The target is SdhE, an FAD assembly factor from Gammaproteobacteria. The site is mostly helical, with an acidic stretch flanked by lysines and a few hydrophobic side chains.

Target sequence: MKEDIIYKKLNFKARRGMKETTHVINKIMNNYKSLSLSEKEELEELLDMNDQDLFDLIFKDNLNFKKKFPNIKRYVE

Starting antibody Fv: VH: QVQLQESGPGLVKPSETLSLTCTVSGFSISRRSWHWVRQAPGKGLEWLGVILGSSFTHYNTPFTSRLTISVDTSKNQFSLKLSSVTAADTAVYYCARLQFLAFAHWGQGTLVTVSS VL: EIVLTQSPDFQSVTPKEKVTITCRASQSVGESLHWYQQKPDQSPKLLIKHASELESGIPSRFSGSGSGTDFTLTINSLEAEDAATYYCQQTYSDPRTFGQGTKLEIK

All structures and effects on binding are computational predictions, not measurements. Numbering runs sequentially along each chain. Binder residues are marked heavy or light, and unmarked residues are the target's. Each design is made from the parent, the best design so far.

## Design 1

Light Ser52 hydrogen-bonds to Lys67. Is light p.Ser52Thr likely to gain or lose affinity?

Likely neither: predicted affinity holds, and the parent stays. Threonine keeps the bond, so either hydroxyl seems to serve.

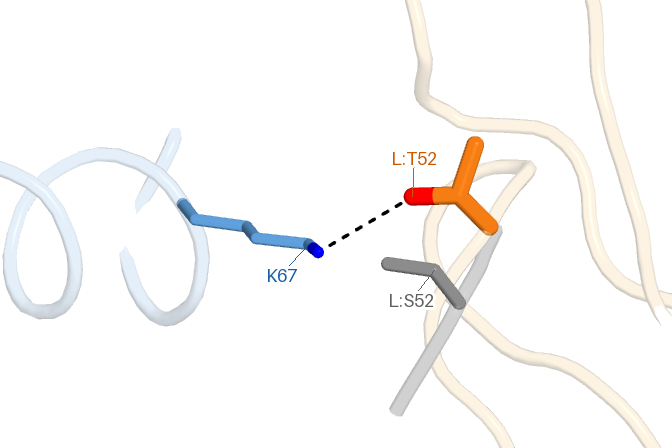
Light p.Ser52Thr beside Lys67, with the old side chain gray, the new orange and the target blue. Here and below, any dashes link polar atoms that lie close in one sampled model; the text counts only contacts that most of the models share.

## Design 2

Heavy Arg32 pairs with Asp48, heavy Leu52 rests against Leu37 and Lys40, light Ser32 grazes Pro70, and light Arg96 pairs with Glu41. With heavy p.Arg32Gly and p.Leu52Ile plus light p.Ser32Lys and p.Arg96Gly, would binding remain the same?

No, predicted binding falls sharply, and the parent stays. No reliable complex emerges, though removing two salt bridges is a plausible cause.

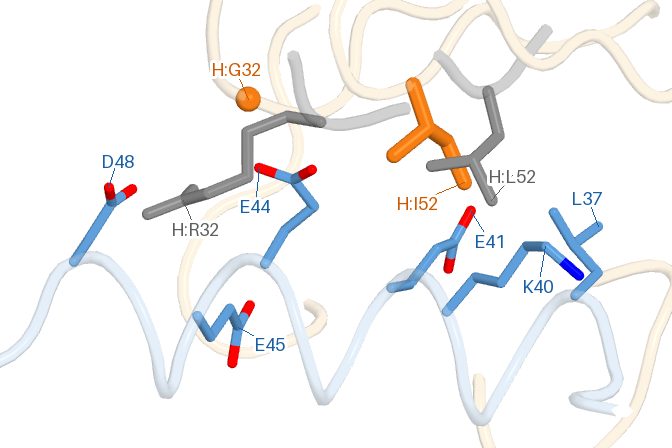
Heavy p.Leu52Ile and p.Arg32Gly near Leu37, Lys40 and Asp48.

## Design 3

In the heavy chain, Phe27 grazes target Asp48 and Arg32 pairs with it. Heavy Ser33 hydrogen-bonds to Glu41, and heavy Leu101 contacts Glu42 and Pro70. Would you expect heavy p.Phe27Ile, p.Arg32Glu, p.Ser33Ala and p.Leu101Asn to destabilise the complex?

Yes, the modelled complex is less stable, so none is kept. Heavy Asn101 bonds to Glu42, but heavy Glu32 faces Glu45 and Asp48, and heavy Ala33 loses the Glu41 bond. The repulsion and lost bonds probably outweigh the gain.

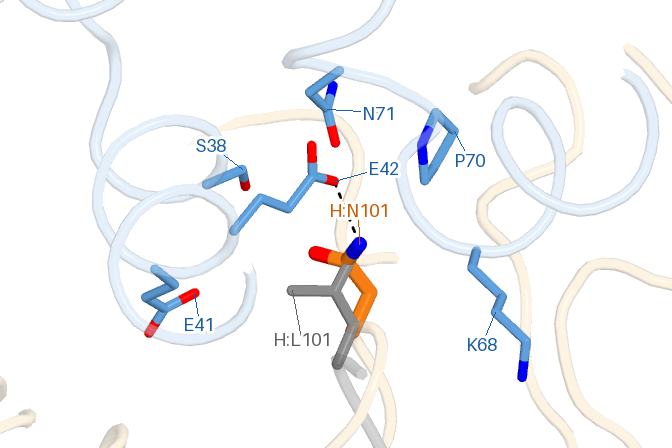
Heavy p.Leu101Asn near Glu42 and Pro70.

## Design 4

Heavy Leu52 contacts Leu37 and Lys40, heavy Leu101 contacts Glu42 and Pro70, light Ser52 bonds to Lys67, and light Glu53 pairs with Lys68. Are heavy p.Leu52Tyr and p.Leu101Gly plus light p.Ser52Thr and p.Glu53Thr expected to increase affinity?

No, a decrease is expected, and the parent stays. Heavy Tyr52 adds packing and a Glu44 hydrogen bond, perhaps too little to replace the heavy Leu101 contacts and the Lys68 salt bridge.

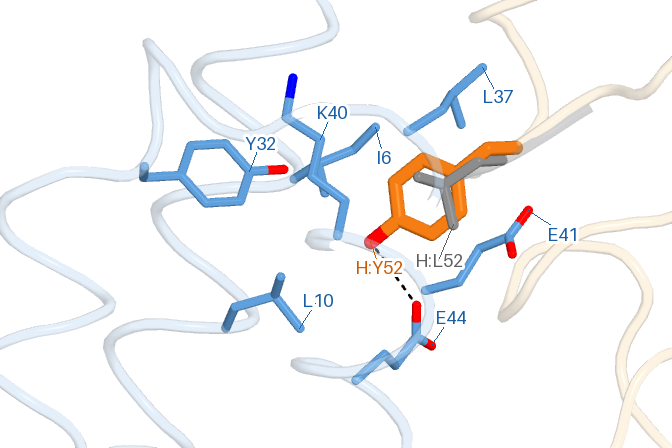
Heavy p.Leu52Tyr near Ile6, Leu37, Lys40 and Glu44.

## Design 5

Heavy Arg31 bridges Glu44 and Asp48 beside Lys13, heavy Ser54 has no stable contact, and light Glu53 pairs with Lys68. How is binding affected by heavy p.Arg31Lys and p.Ser54Pro with light p.Glu53Gln?

Negatively, in the prediction, so the parent stays. Heavy Pro54 reaches Ile6, but the salt bridges at both other positions vanish while heavy Lys31 remains near positive Lys13, probably a poor trade.

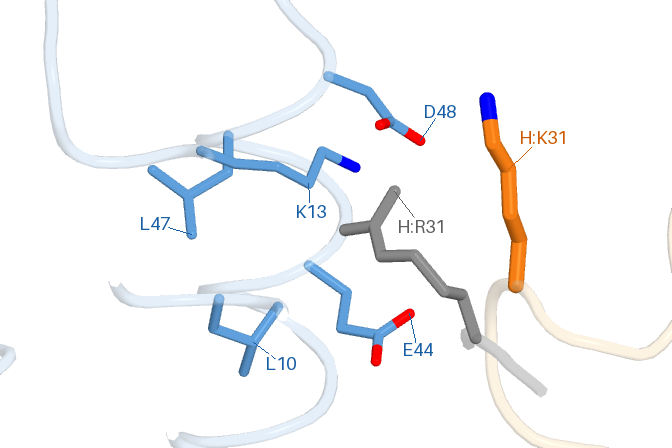
Heavy p.Arg31Lys near Lys13, Glu44 and Asp48.

## Design 6

Heavy Arg32 pairs with Asp48, heavy Leu98 lies against Glu41, and heavy Leu101 meets Glu42 and Pro70. Is a design with heavy p.Arg32Asp, p.Leu98Tyr and p.Leu101Ile likely to gain or lose affinity?

It is predicted to lose a great deal and is dropped. Its placement is uncertain, but the acidic helix may repel the aspartate.

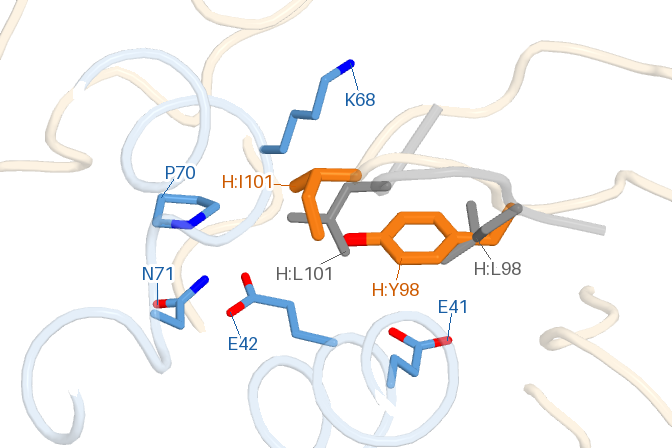
Heavy p.Leu101Ile and p.Leu98Tyr near Glu41, Glu42 and Pro70.

## Design 7

Light Ser52 hydrogen-bonds to Lys67. If light p.Ser52Glu were the only difference from the parent, would binding remain the same?

Yes, computed binding is about the same, and the parent stays. A salt bridge replaces the hydrogen bond, perhaps gaining little because water competes for both charges.

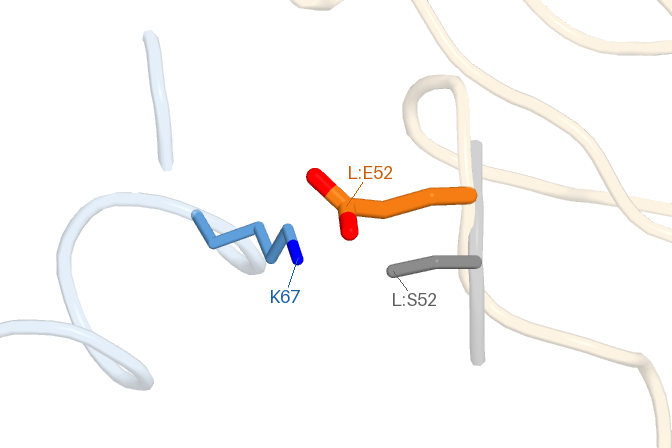
Light p.Ser52Glu beside Lys67.

## Design 8

Heavy Ser33 bonds to Glu41, while light His50, light Ser52 and light Glu53 together engage Lys67 and Lys68. Would heavy p.Ser33Arg with light p.His50Trp, p.Ser52Asp and p.Glu53Tyr destabilise the complex?

Yes, severe destabilisation is predicted, and none is kept. Three bulkier side chains may crowd the interface, but there is no dependable structure to check.

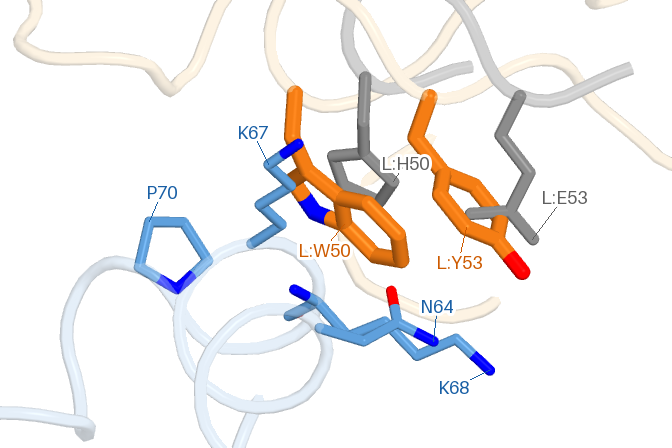
Light p.His50Trp and p.Glu53Tyr near Lys67 and Lys68.

## Design 9

Heavy Arg31 bridges Glu44 and Asp48 beside Lys13, heavy Gln99 grazes Glu45, and heavy Leu101 contacts Glu42 and Pro70. Are heavy p.Arg31Phe, p.Gln99Glu and p.Leu101Asn expected to increase affinity?

Yes, an increase is expected, and this becomes the parent. Heavy Phe31 lies against Lys9, Leu10 and Lys13, heavy Asn101 hydrogen-bonds to Glu42, and heavy Glu99 stays peripheral. The ring plausibly suits leucine and the lysines' hydrocarbon stems while relieving repulsion, though no substitution can take sole credit.

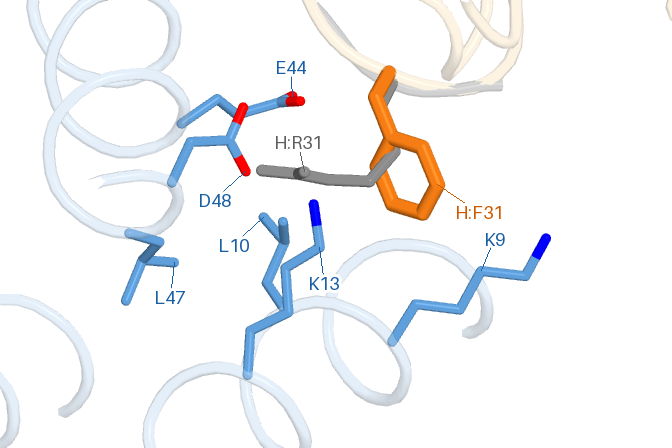
Heavy p.Arg31Phe near Lys9, Leu10 and Lys13.

## Design 10

Heavy Phe31 covers Lys9, Leu10 and Lys13. How is binding affected by heavy p.Phe31Lys?

Modelled binding weakens, so phenylalanine stays. Lysine gives up that packing and puts positive charge back beside Lys13, and both probably count against it in this parent.

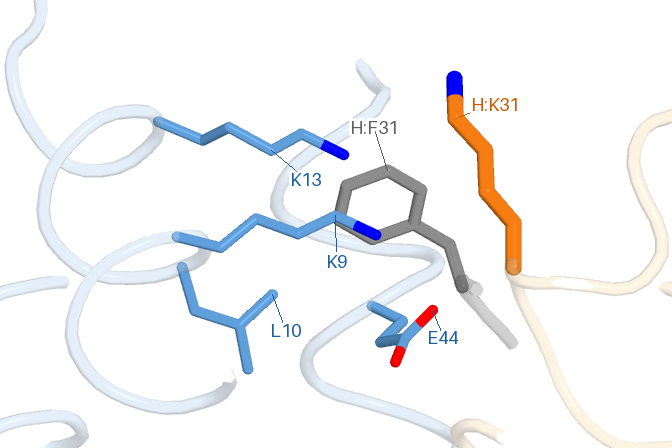
Heavy p.Phe31Lys near Lys9, Leu10 and Lys13.

## Design 11

Heavy Phe31 covers the Leu10 patch, heavy Phe56 and heavy Thr57 graze Leu37, and light Ser52 now only brushes Lys67. Are heavy p.Phe31Leu, p.Phe56Trp and p.Thr57Asn with light p.Ser52Thr likely to raise or lower affinity?

A large drop is predicted, and the parent stays. Heavy Trp56 bonds to Glu3 and light Thr52 to Lys67, but heavy Leu31 reaches only Lys9. Reduced packing may contribute, though it hardly explains so large a loss.

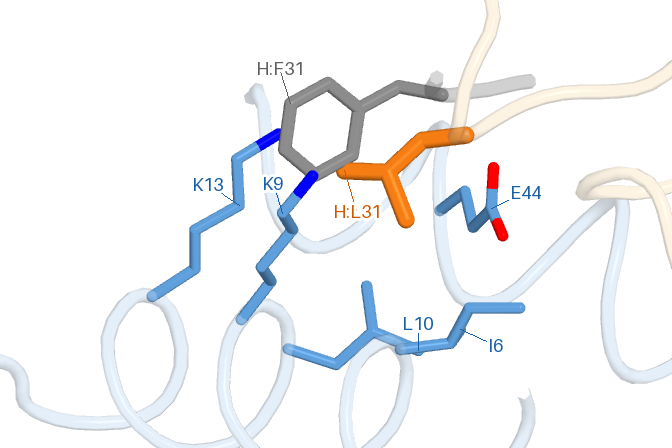
Heavy p.Phe31Leu near Lys9, Leu10 and Lys13.

## Design 12

Heavy His35 bonds to Glu41, heavy Ser54 touches Ile6, heavy Glu99 grazes Glu45, and heavy Phe100 sits among Glu45, Lys68 and Phe69. With heavy p.His35Lys, p.Ser54Met, p.Glu99Arg and p.Phe100Arg, would binding remain the same?

No, computed binding is far weaker, and none is kept. Heavy Lys35 pairs with Glu41 and heavy Arg100 with Glu45, while contacts with Ile6 and Leu10 are lost. Burying the new charges may cost more than their salt bridges return.

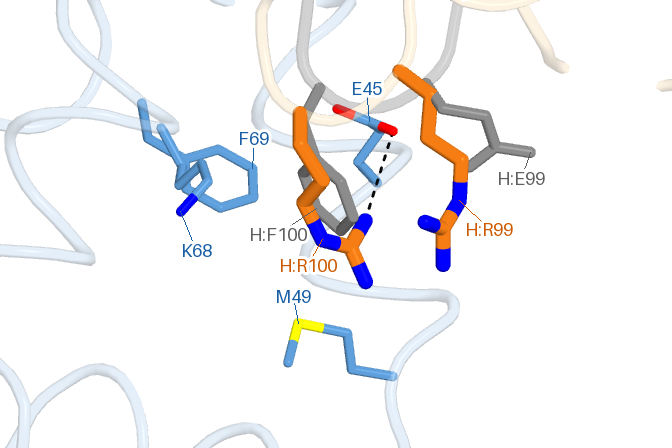
Heavy p.Phe100Arg and p.Glu99Arg near Glu45, Lys68 and Phe69.

## Design 13

Heavy Glu99 grazes Glu45, and heavy Phe100 contacts Glu45, Lys68 and Phe69. Light Glu53 pairs with Lys68, and light Arg96 with Glu41. Would heavy p.Glu99His and p.Phe100Lys plus light p.Glu53His and p.Arg96Lys destabilise the complex?

Yes, greatly, by prediction, so the parent stays. The binder cannot be placed reliably; lost aromatic packing and disturbed salt bridges are possible causes.

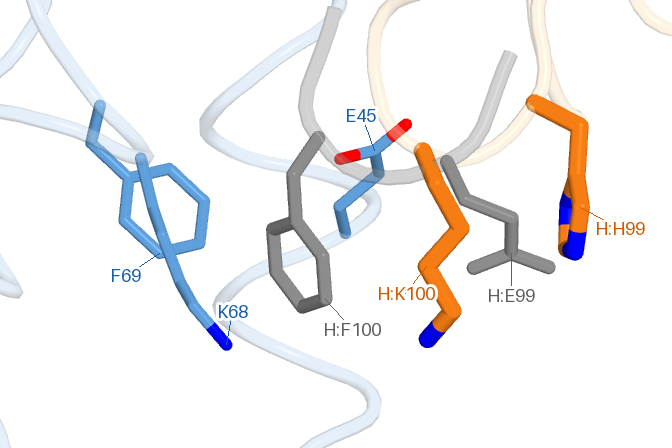
Heavy p.Phe100Lys and p.Glu99His near Glu45, Lys68 and Phe69.

## Design 14

Heavy Phe31 covers the Leu10 patch, heavy Leu98 brushes Glu41 and Glu45, and heavy Phe100 contacts Glu45, Lys68 and Phe69. Are heavy p.Phe31Trp, p.Leu98Tyr and p.Phe100Gln expected to increase affinity?

No, a decrease is expected, and the parent stays. Heavy Trp31 keeps the patch and adds Glu44, and heavy Tyr98 meets Glu41. Heavy Gln100 bonds to Lys68 but loses the ring's packing, which may matter more.

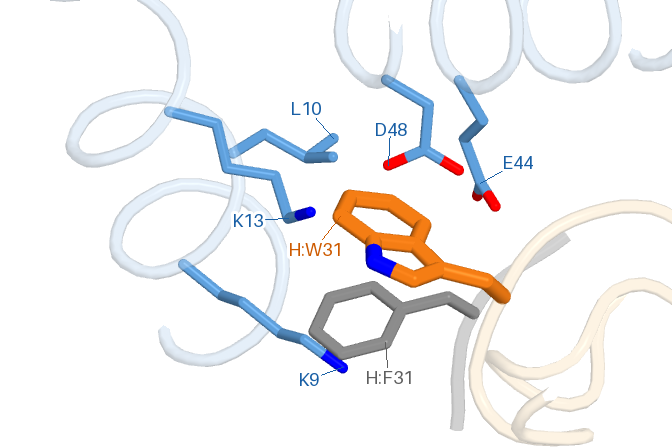
Heavy p.Phe31Trp near Lys9, Leu10, Lys13 and Glu44.

## Design 15

Heavy Phe31 covers the Leu10 patch, heavy Arg32 bridges Glu45 and Asp48, and heavy Ala104 has no lasting contact. How is binding affected by heavy p.Phe31Lys, p.Arg32Gly and p.Ala104Leu?

Negatively, as modelled, so the design is dropped. Heavy Lys31 lies against Asp48, heavy Gly32 keeps only a backbone bond to Glu44, and heavy Leu104 adds no stable contact. The lost packing and salt bridges apparently go uncompensated.

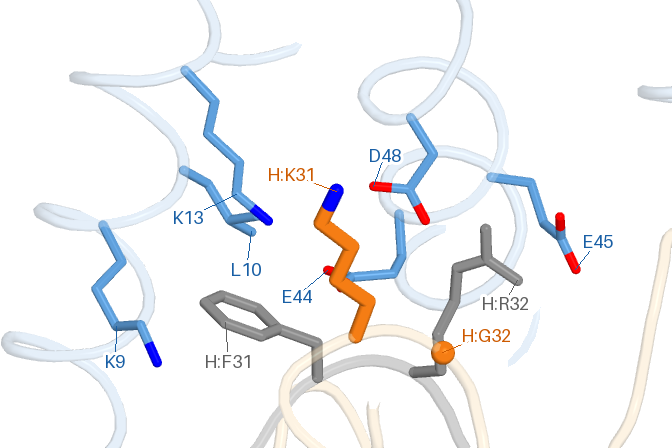
Heavy p.Phe31Lys and p.Arg32Gly near Leu10, Glu44, Glu45 and Asp48.

## Design 16

Heavy Phe31 covers the Leu10 patch, heavy Arg32 bridges Glu45 and Asp48, heavy Phe100 contacts Glu45, Lys68 and Phe69, and light Glu53 pairs with Lys68. Are heavy p.Phe31Lys, p.Arg32Gly and p.Phe100His with light p.Glu53Gln likely to raise or lower affinity?

Predicted affinity rises, making this the parent. The binder shifts, with backbone bonds from heavy Gly32 to Asp48 and heavy Gly53 to Glu44. Heavy His100 still lies against Lys68 and Phe69, and adds hydrogen bonds to Glu45 and the Lys68 backbone. Heavy Lys31 meets Asp48, and light Gln53 gives up the salt bridge.

The first two substitutions also appear in Design 15, so context matters. A ring that both packs and hydrogen-bonds may support the shifted fit, but its effect is not isolated.

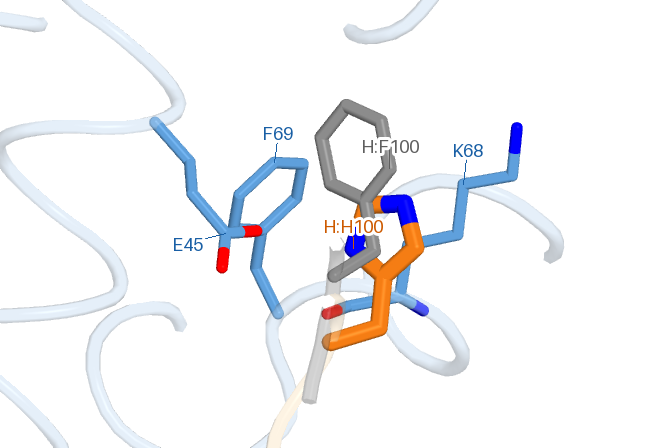
Heavy p.Phe100His near Glu45, Lys68 and Phe69.

## Design 17

Heavy Gly53 bonds to Glu44 through its backbone. If heavy p.Gly53Arg were the only difference, would binding remain the same?

No, it is predicted to decrease, and glycine stays. Arginine keeps the bond and pairs with Asp48, but also presses against Lys13, where repulsion may outweigh the gain.

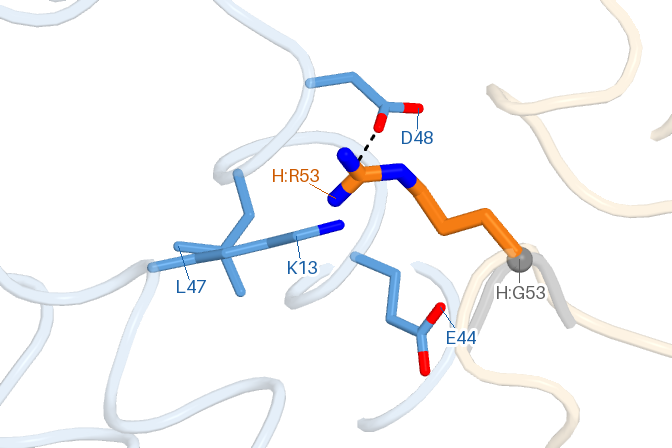
Heavy p.Gly53Arg near Lys13, Glu44 and Asp48.

## Design 18

Heavy Ser55 only brushes Lys2, Ile6 and Lys9. Would you expect heavy p.Ser55Gly to destabilise the complex?

No, the modelled complex is stabilised, and the substitution is kept. Neighbouring heavy Ser54 gains a backbone bond to Lys9, while heavy Gly53 loses its bond to Glu44. Glycine's flexibility probably lets the loop settle more favorably.

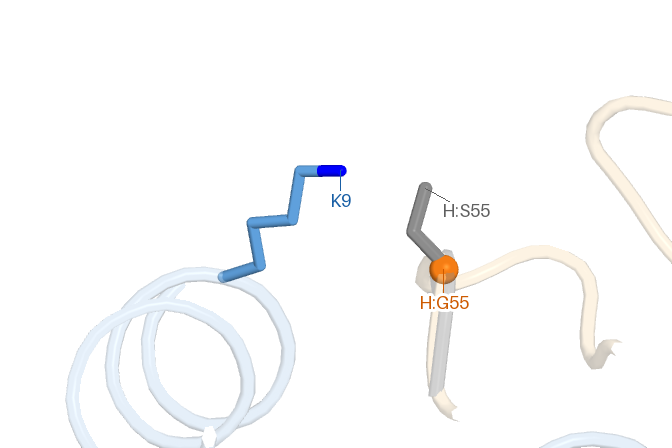
Heavy p.Ser55Gly beside Lys9.

## What the target wants

Design 18 is the best overall, with far better predicted binding than the start. It carries heavy p.Arg31Lys, p.Arg32Gly, p.Ser55Gly, p.Gln99Glu, p.Phe100His and p.Leu101Asn, plus light p.Glu53Gln.

Final sequence: VH: QVQLQESGPGLVKPSETLSLTCTVSGFSISKGSWHWVRQAPGKGLEWLGVILGSGFTHYNTPFTSRLTISVDTSKNQFSLKLSSVTAADTAVYYCARLEHNAFAHWGQGTLVTVSS VL: EIVLTQSPDFQSVTPKEKVTITCRASQSVGESLHWYQQKPDQSPKLLIKHASQLESGIPSRFSGSGSGTDFTLTINSLEAEDAATYYCQQTYSDPRTFGQGTKLEIK

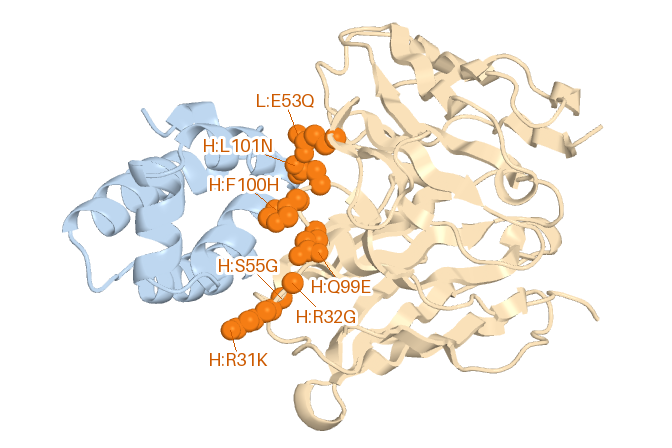
The final complex, target pale blue and binder pale orange, with side chains that differ from the start as orange spheres.

The predictions favor hydrogen-bond donors along the acidic helix. In the confidently modelled final interface, heavy Ser33, heavy His35 and light Arg96 hold Glu41. Heavy Asn101 bonds to Glu42, heavy Ser54 to Glu44, and heavy His100 to Glu45. Beside them, heavy Trp47, heavy Val50 and heavy His58 cover Leu37, while heavy Leu52 and heavy Phe56 lie along Lys40.

They also favor a ring at heavy 100, against Lys68 and Phe69, and glycine at heavy 53 and 55. Heavy 31 depends on context: phenylalanine beats lysine in a direct comparison, yet lysine is accommodated in the shifted fit. Light 52 accepts serine, threonine or glutamate about equally.

The predictions disfavor added positive charge close to Lys13. On less direct evidence, from combined substitutions, they also disfavor acids at heavy 32 and changes to the side chains holding Glu41. A new salt bridge is not enough to ensure better predicted binding.